# Nanobody mutations against a polymerase beta nucleotidyltransferase domain-containing protein

The target is a bacterial polymerase beta nucleotidyltransferase domain-containing protein.

Target sequence: MKPVLKAYLFGSFARGQANDQSDIDILVELDYSQKIGLGFVQMQLDLEKILKTKVDLVSYDSLSKYIKPHVDSEKQLIYARQIG

Starting nanobody, numbered sequentially along the chain: QVQLVESGGGLVQAGGSLRLSCAASGSTHTPLEAGWYRQAPGKQRELVATIRLGDITNYADSVKGRFTISRDNAKNTVYLQMNSLKPEDTAVYYCRHEYLAGMGSEAYWGQGTQVTVSS

The predicted pose of the binder on its target:
């Protein structure tokens, strides 16, 4: 369970604009020096169980350069792996 | 290490109000879920209220309309405003936070604060 460097909330929930049908958008920065495999899908499913809401799990590297500044301006940190 | 400290409990007459606070130290992260549980003498611990990531709240039926959960991320503190208190609300109230930990999660509990509602 070590491939996630950081995780953030973004999107409508981070902006305070969510409604009952909104997905929770979670952004992750991944450590690709480790095997990811099906762990990404499993993380999304586990988060949905905990949060009891549909989760859209997005890797930071998958964001286009045109979207990154918008996401960066609204994101809230929910996890950072301890370095050291 | 995350530590949770509850405060705001005490003795209050029926119909009164109290505000419980749960201050978290050792983490500046927003929890996936924070909440309040209570345990009366001789009973099992039961859920009172939760607030999940994105400010989604949930309440036990017995407290809906009387209790409000909220949080202040700047103070790393979760609150339970308890109005129109009844003797059956008498219990030890426990704060619980659940944080993302790698690809899983970890839950932490406070030590509890006593709420006593006299008739």

All structures and binding effects described here are computed, not measured.

## Round 1: p.Gly54Arg + p.Gly102Ser + p.Ser105Asp

These mutations are expected to hurt binding relative to the starting nanobody, our template. In the template, CDR2 Gly54 grazes target Leu9 and Phe13, CDR3 Gly102 hydrogen-bonds through its backbone to target Tyr79, and Ser105 skims target Ile50. The mutant has no reliable pose. New charges beside hydrophobic residues may be unwelcome, but no mutation is tested alone.

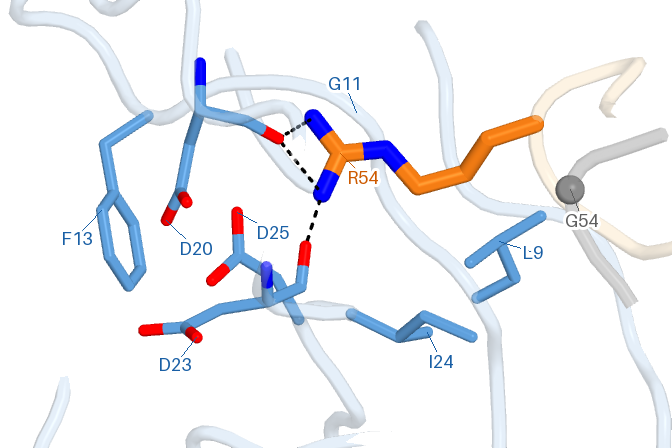
p.Gly54Arg near target Leu9, Phe13 and Ile24, with the old residue gray, the new one orange and the target blue. Each close-up shows one of several predicted models, with close polar atoms joined by dashes; the text counts only contacts that most of the models share.

## Round 2: p.Gly54Phe + p.Ile56Val

This pair is expected to hurt badly. Template Ile56, in CDR2, rests against target Phe13 on a helix. Valine shortens that side chain while phenylalanine adds bulk nearby. Either could spoil the fit, and the model cannot place the mutant with confidence.

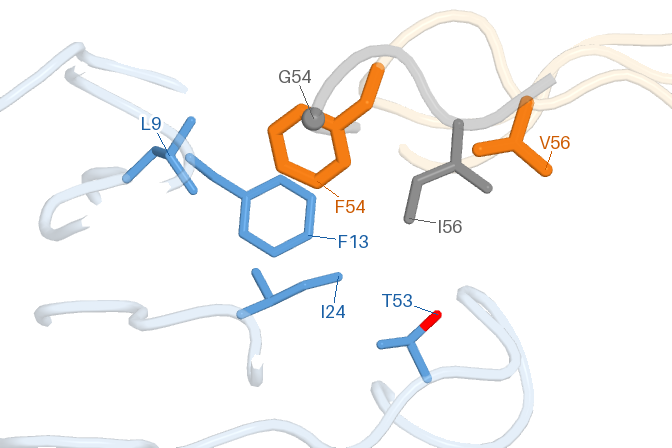
p.Gly54Phe + p.Ile56Val near target Leu9, Phe13 and Ile24.

## Round 3: p.Leu53Phe

On its own, p.Leu53Phe is expected to hurt. Leu53 of CDR2 nestles against target Leu9, Leu51 and Ile78. Phenylalanine is also hydrophobic, yet yields no dependable pose, suggesting that a rigid ring fits this spot less well than a branched chain.

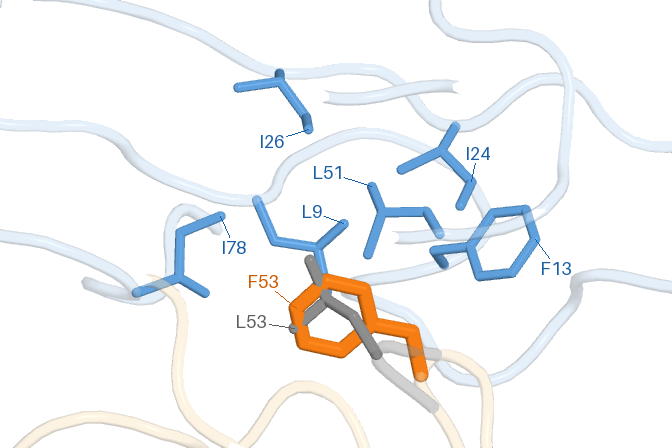
p.Leu53Phe among target Leu9, Leu51 and Ile78.

## Round 4: p.Gly54Ser + p.Gly102Asn

Little change is expected from this pair, so the template stays. Ser54 meets target Phe13, and Asn102 lies against and hydrogen-bonds to target Tyr79. The pose shifts: binder Leu100 replaces binder Leu32 against target Leu47 and Ile50, and binder Asn73 bonds to target Gln76, while binder Arg52 loses a hydrogen bond. Gains and losses seem to cancel.

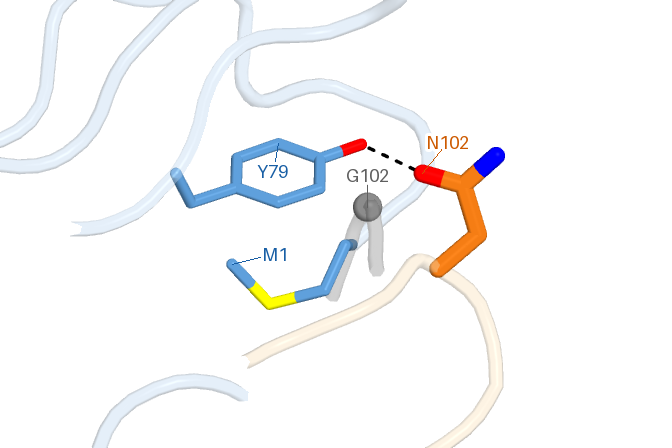
p.Gly102Asn beside target Met1 and Tyr79.

## Round 5: p.Arg52Asp

A large setback is expected from p.Arg52Asp. Arg52 of CDR2 sits close to target Lys52, so reversing its charge looks attractive. However, the arginine also lies along target Leu51 and Lys52 and hydrogen-bonds to the Leu51 backbone. Aspartate leaves the pose uncertain, perhaps because it is short and cannot donate that bond.

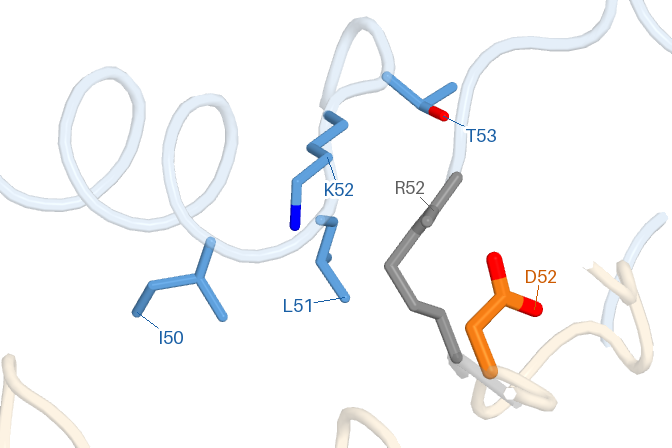
p.Arg52Asp near target Leu51 and Lys52.

## Round 6: p.Arg52Phe + p.Gly54Ser

Together these are expected to hurt, and no trustworthy pose emerges. Ser54 was tolerated in round 4, albeit with another partner, so suspicion falls on Phe52. Its ring offers packing surface but cannot replace arginine's hydrogen bond to target Leu51.

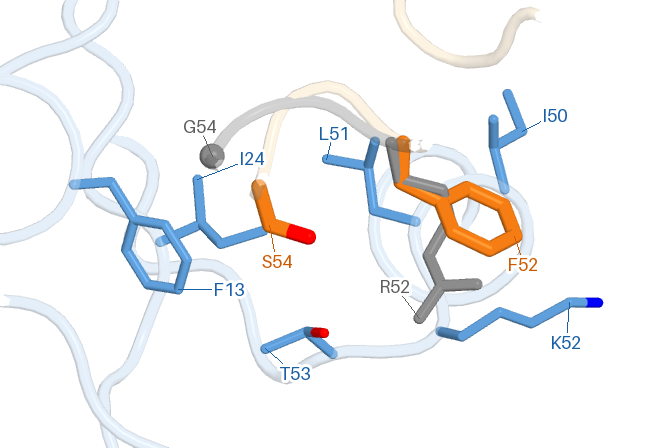
p.Arg52Phe + p.Gly54Ser near target Phe13, Leu51 and Lys52.

## Round 7: p.His29Trp + p.Glu33Gln

These CDR1 mutations are expected to make little difference and are not kept. Trp29 covers the same target strand as histidine, from Leu77 to Ala80, and Gln33 brushes target Ile50 as glutamate did. The larger ring finds no new partners.

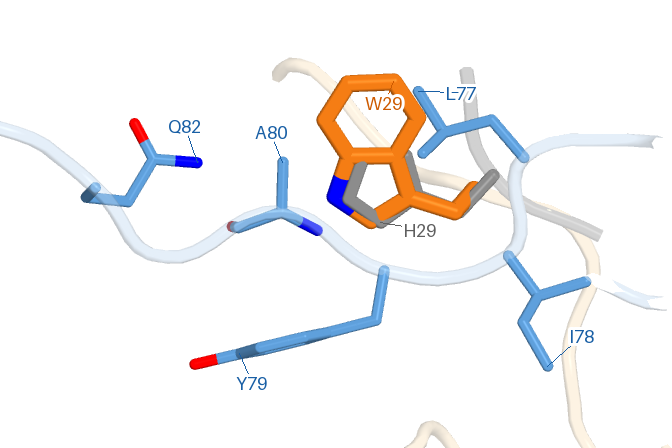
p.His29Trp along target Leu77, Ile78, Tyr79 and Ala80.

## Round 8: p.Gly104Ser

This CDR3 mutation is expected to help greatly, and the mutant becomes the template. Gly104 had no stable contact and serine only skims target Ile50, so direct contact explains little.

Elsewhere, binder Thr30 gains a hydrogen bond to target Gln76, and binder Leu100 reaches target Met1 and Leu47. Binder Leu32 leaves target Leu47 and Ile50, and binder Arg52 stops packing against target Leu51. Serine is less flexible than glycine and may act by reshaping the loop.

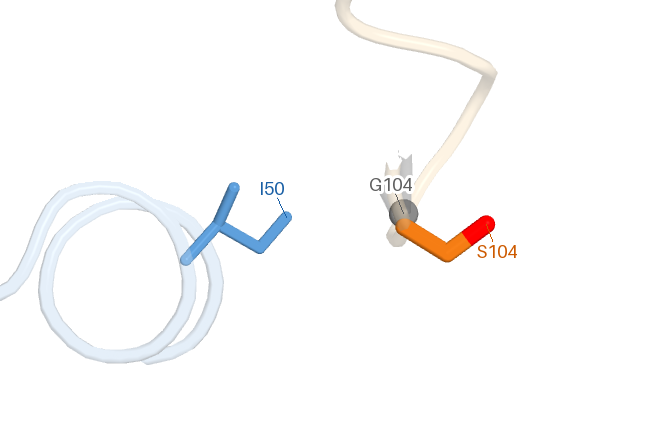
p.Gly104Ser near target Ile50, with the old binder superimposed on the new pose.

## Round 9: p.His29Val + p.Thr30Ile

The pair is expected to help and joins the template. Val29 keeps target Leu77, Ile78 and Tyr79 but gives up Ala80. Ile30 trades threonine's hydrogen bond to target Gln76 for packing, while retaining a backbone-to-backbone bond with Leu77. Binder Leu100 loses target Ile78.

Valine and isoleucine are beta-branched and favor extended backbones, which may suit lying along a strand. Their contributions cannot be separated here.

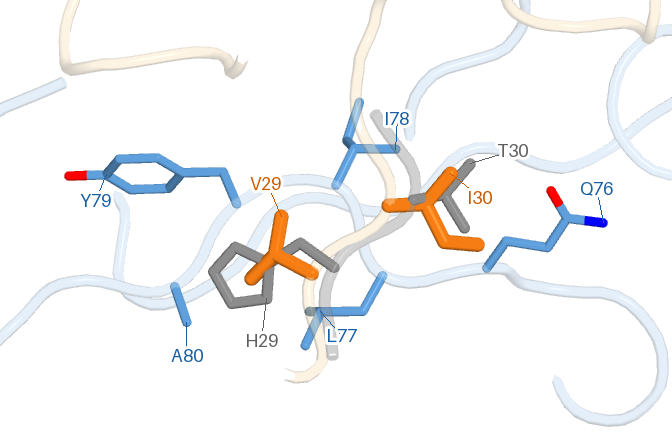
p.His29Val + p.Thr30Ile along target Gln76 to Ala80.

## Round 10: p.Ile30Asn + p.Gly54Leu

These two are expected to hurt severely. Asn30 keeps the backbone pairing with target Leu77 and adds a bond to that backbone, but no longer packs against Gln76. Leu54 reaches target Phe13 and Ile24. The new contacts evidently do not compensate, whether the cost is lost packing at binder position 30 or crowding at 54.

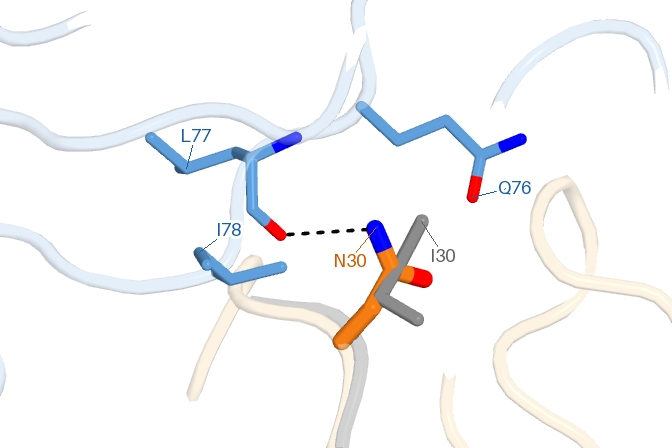
p.Ile30Asn beside target Gln76, Leu77 and Ile78.

## Round 11: p.Val29Ile + p.Leu100Met + p.Ser104Tyr

This trio is expected to hurt considerably. Ile29 regains target Ala80, and Tyr104, like serine, only grazes target Ile50. Met100 keeps target Leu47 and Tyr79 but exchanges Met1 and Ile50 for Ala7. Flexible methionine may fill the site less well than leucine, though the contacts do not clearly explain so large a drop.

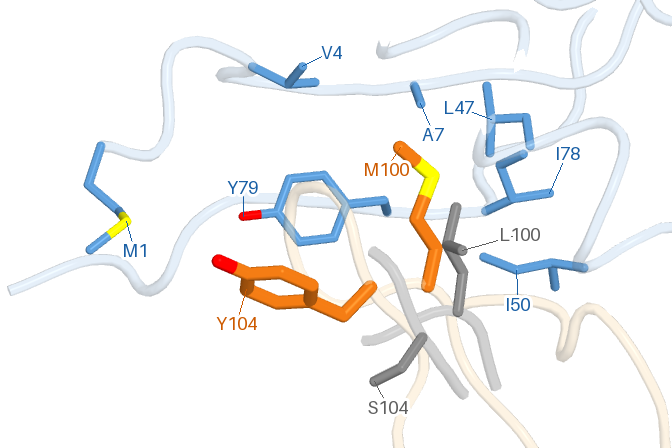
p.Leu100Met + p.Ser104Tyr near target Ala7, Leu47, Ile50 and Tyr79.

## Round 12: p.Leu32Phe

No real change is expected from p.Leu32Phe, and the template stands. In CDR1, Leu32 contacts target Leu51, whereas phenylalanine spans both Ile50 and Leu51 on that helix. Binder Leu100 also recovers target Ile78. The ring fits, but the added contact brings no clear predicted benefit.

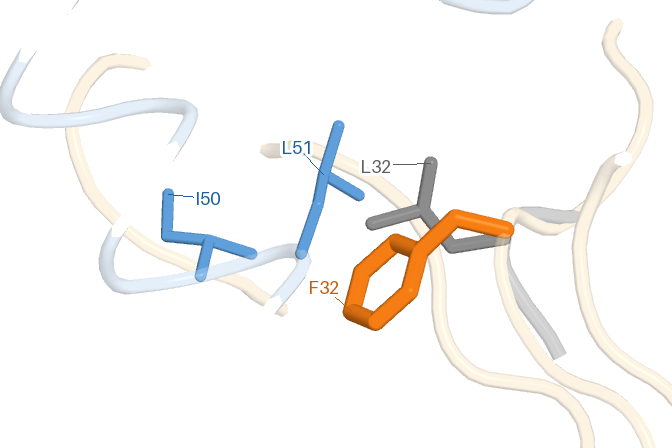
p.Leu32Phe against target Ile50 and Leu51.

## Round 13: p.Ile30Thr + p.Gly54Trp + p.Gly102Trp

This combination is expected to hurt heavily. Trp54 spreads over target Phe13, Ile24 and Leu51. Trp102 bonds to the target Met1 backbone and covers Lys2, Pro3, Val4 and Met43, where glycine touched little. Meanwhile, Thr30 gives up packing on target Gln76, and binder Leu100 and Met103 lose target Met1 and Asp46, respectively. The big rings may strain their loops despite the extra contact.

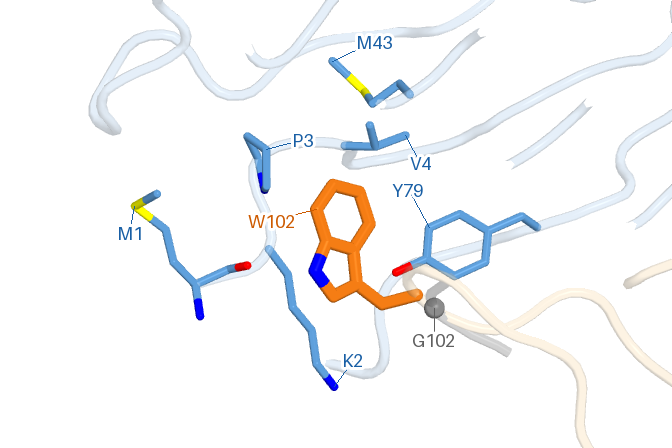
p.Gly102Trp near target Met1 to Val4 and Met43.

## Round 14: p.Leu100Phe + p.Gly102Leu + p.Ser104Arg

These CDR3 mutations are expected to hurt. Phe100 holds target Leu47, Ile50 and Tyr79 but loses Met1. Leu102 settles against target Val4 and Tyr79, Arg104 merely brushes target Ile50, and binder Met103 leaves target Asp46. The loop may accommodate this combined bulk poorly.

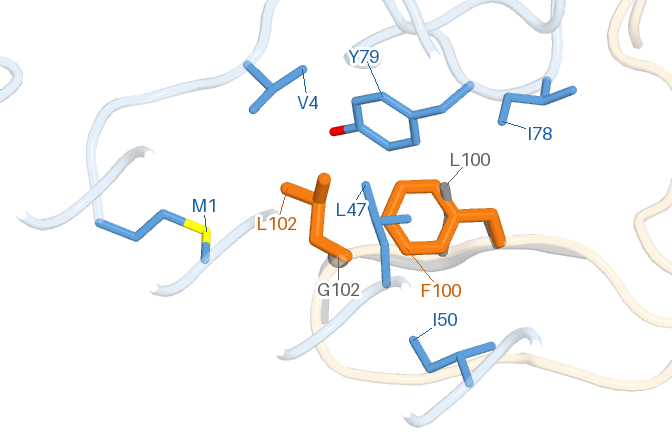
p.Leu100Phe + p.Gly102Leu near target Val4, Leu47, Ile50 and Tyr79.

## Round 15: p.Leu100Ala + p.Ser104Glu + p.Ser105Val

The set is expected to hurt sharply. Ala100 retains only target Tyr79, losing Met1, Leu47 and Ile50. Glu104 makes no lasting contact, and Val105 skims target Ile50 as serine did. Stripping leucine from a hydrophobic site is the likeliest cause, although it is not isolated.

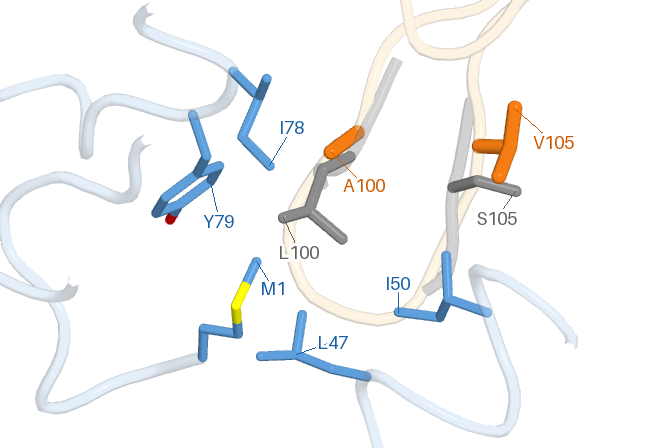
p.Leu100Ala + p.Ser105Val near target Leu47, Ile50 and Tyr79.

## Round 16: p.Leu32Phe + p.Gly102Val + p.Ser104Gly

These mutations are expected to help, and all enter the template. Phe32 again spans target Ile50 and Leu51. Val102 forms a backbone-to-backbone hydrogen bond with target Met1 and leans on Lys2, while Gly104 still grazes target Ile50. Binder Leu100 trades target Met1 for Ile78, and binder Met103 loses target Asp46.

Phe32 alone was neutral, which points to the CDR3 changes or to the combination. Valine may steady the loop enough to make Ser104 dispensable.

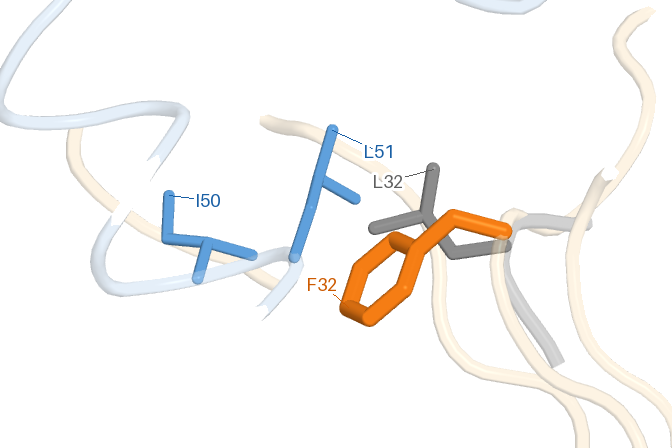
p.Leu32Phe beside target Ile50 and Leu51.

## Round 17: p.Phe32Leu + p.Ala101Val + p.Gly104Tyr

This group is expected to hurt greatly. Leu32 keeps target Leu51 but swaps Ile50 for Ile78. Val101 only just reaches target Tyr79, and Tyr104 adds nothing beyond a light touch on target Ile50. Binder Val102 loses target Lys2, and binder Leu100 moves from target Ile78 back to Met1. Leucine and phenylalanine were interchangeable at position 32 earlier, so extra CDR3 bulk is the likelier problem.

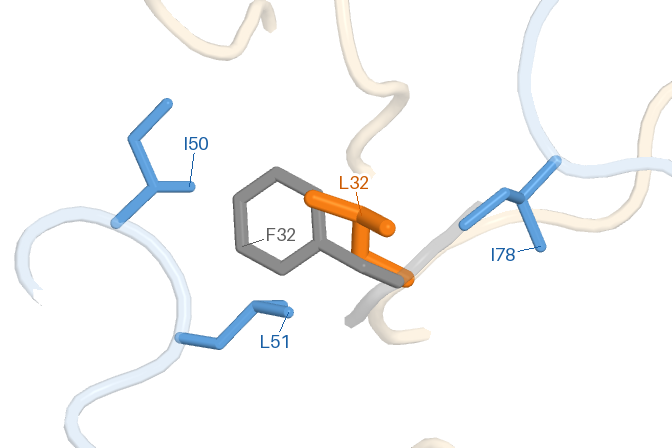
p.Phe32Leu near target Ile50, Leu51 and Ile78.

## The resulting nanobody

The best design comes from round 16 and carries p.His29Val + p.Thr30Ile + p.Leu32Phe + p.Gly102Val, with position 104 back at glycine. Its interface is modelled with confidence, and it is expected to bind far better than the starting nanobody.

Final sequence: QVQLVESGGGLVQAGGSLRLSCAASGSTVIPFEAGWYRQAPGKQRELVATIRLGDITNYADSVKGRFTISRDNAKNTVYLQMNSLKPEDTAVYYCRHEYLAVMGSEAYWGQGTQVTVSS

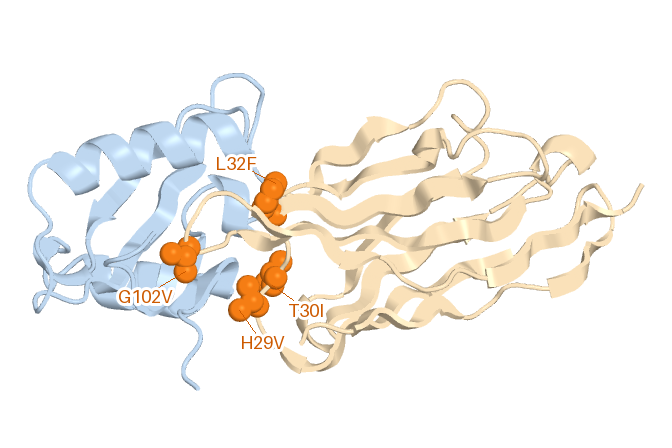
The final complex, with the target pale blue, the binder pale orange and side chains that differ from the start as orange spheres.

## What this target wants from a binder

The predictions favor a largely hydrophobic interface with backbone hydrogen bonds at CDR1 and CDR3. Beta-branched Val29 and Ile30 follow the target strand from Gln76 to Tyr79, with Ile30 bonding to Leu77. Binder position 32 takes leucine or phenylalanine against the helix bearing target Leu51.

In CDR2, the predictions favor aliphatic Leu53 against target Leu9 and Ile56 against target Phe13. In CDR3, they favor Leu100 bridging target Leu47, Ile50, Ile78 and Tyr79, and compact Val102 pairing with the target Met1 backbone.

They disfavor aspartate at binder position 52, despite the nearby target lysine, and phenylalanine at 53. Every variant with a residue larger than serine at 54 or 104, or without Leu100, also fares worse, though always alongside other mutations. Keep 54 and 104 small, and do not assume that more contact means stronger predicted binding.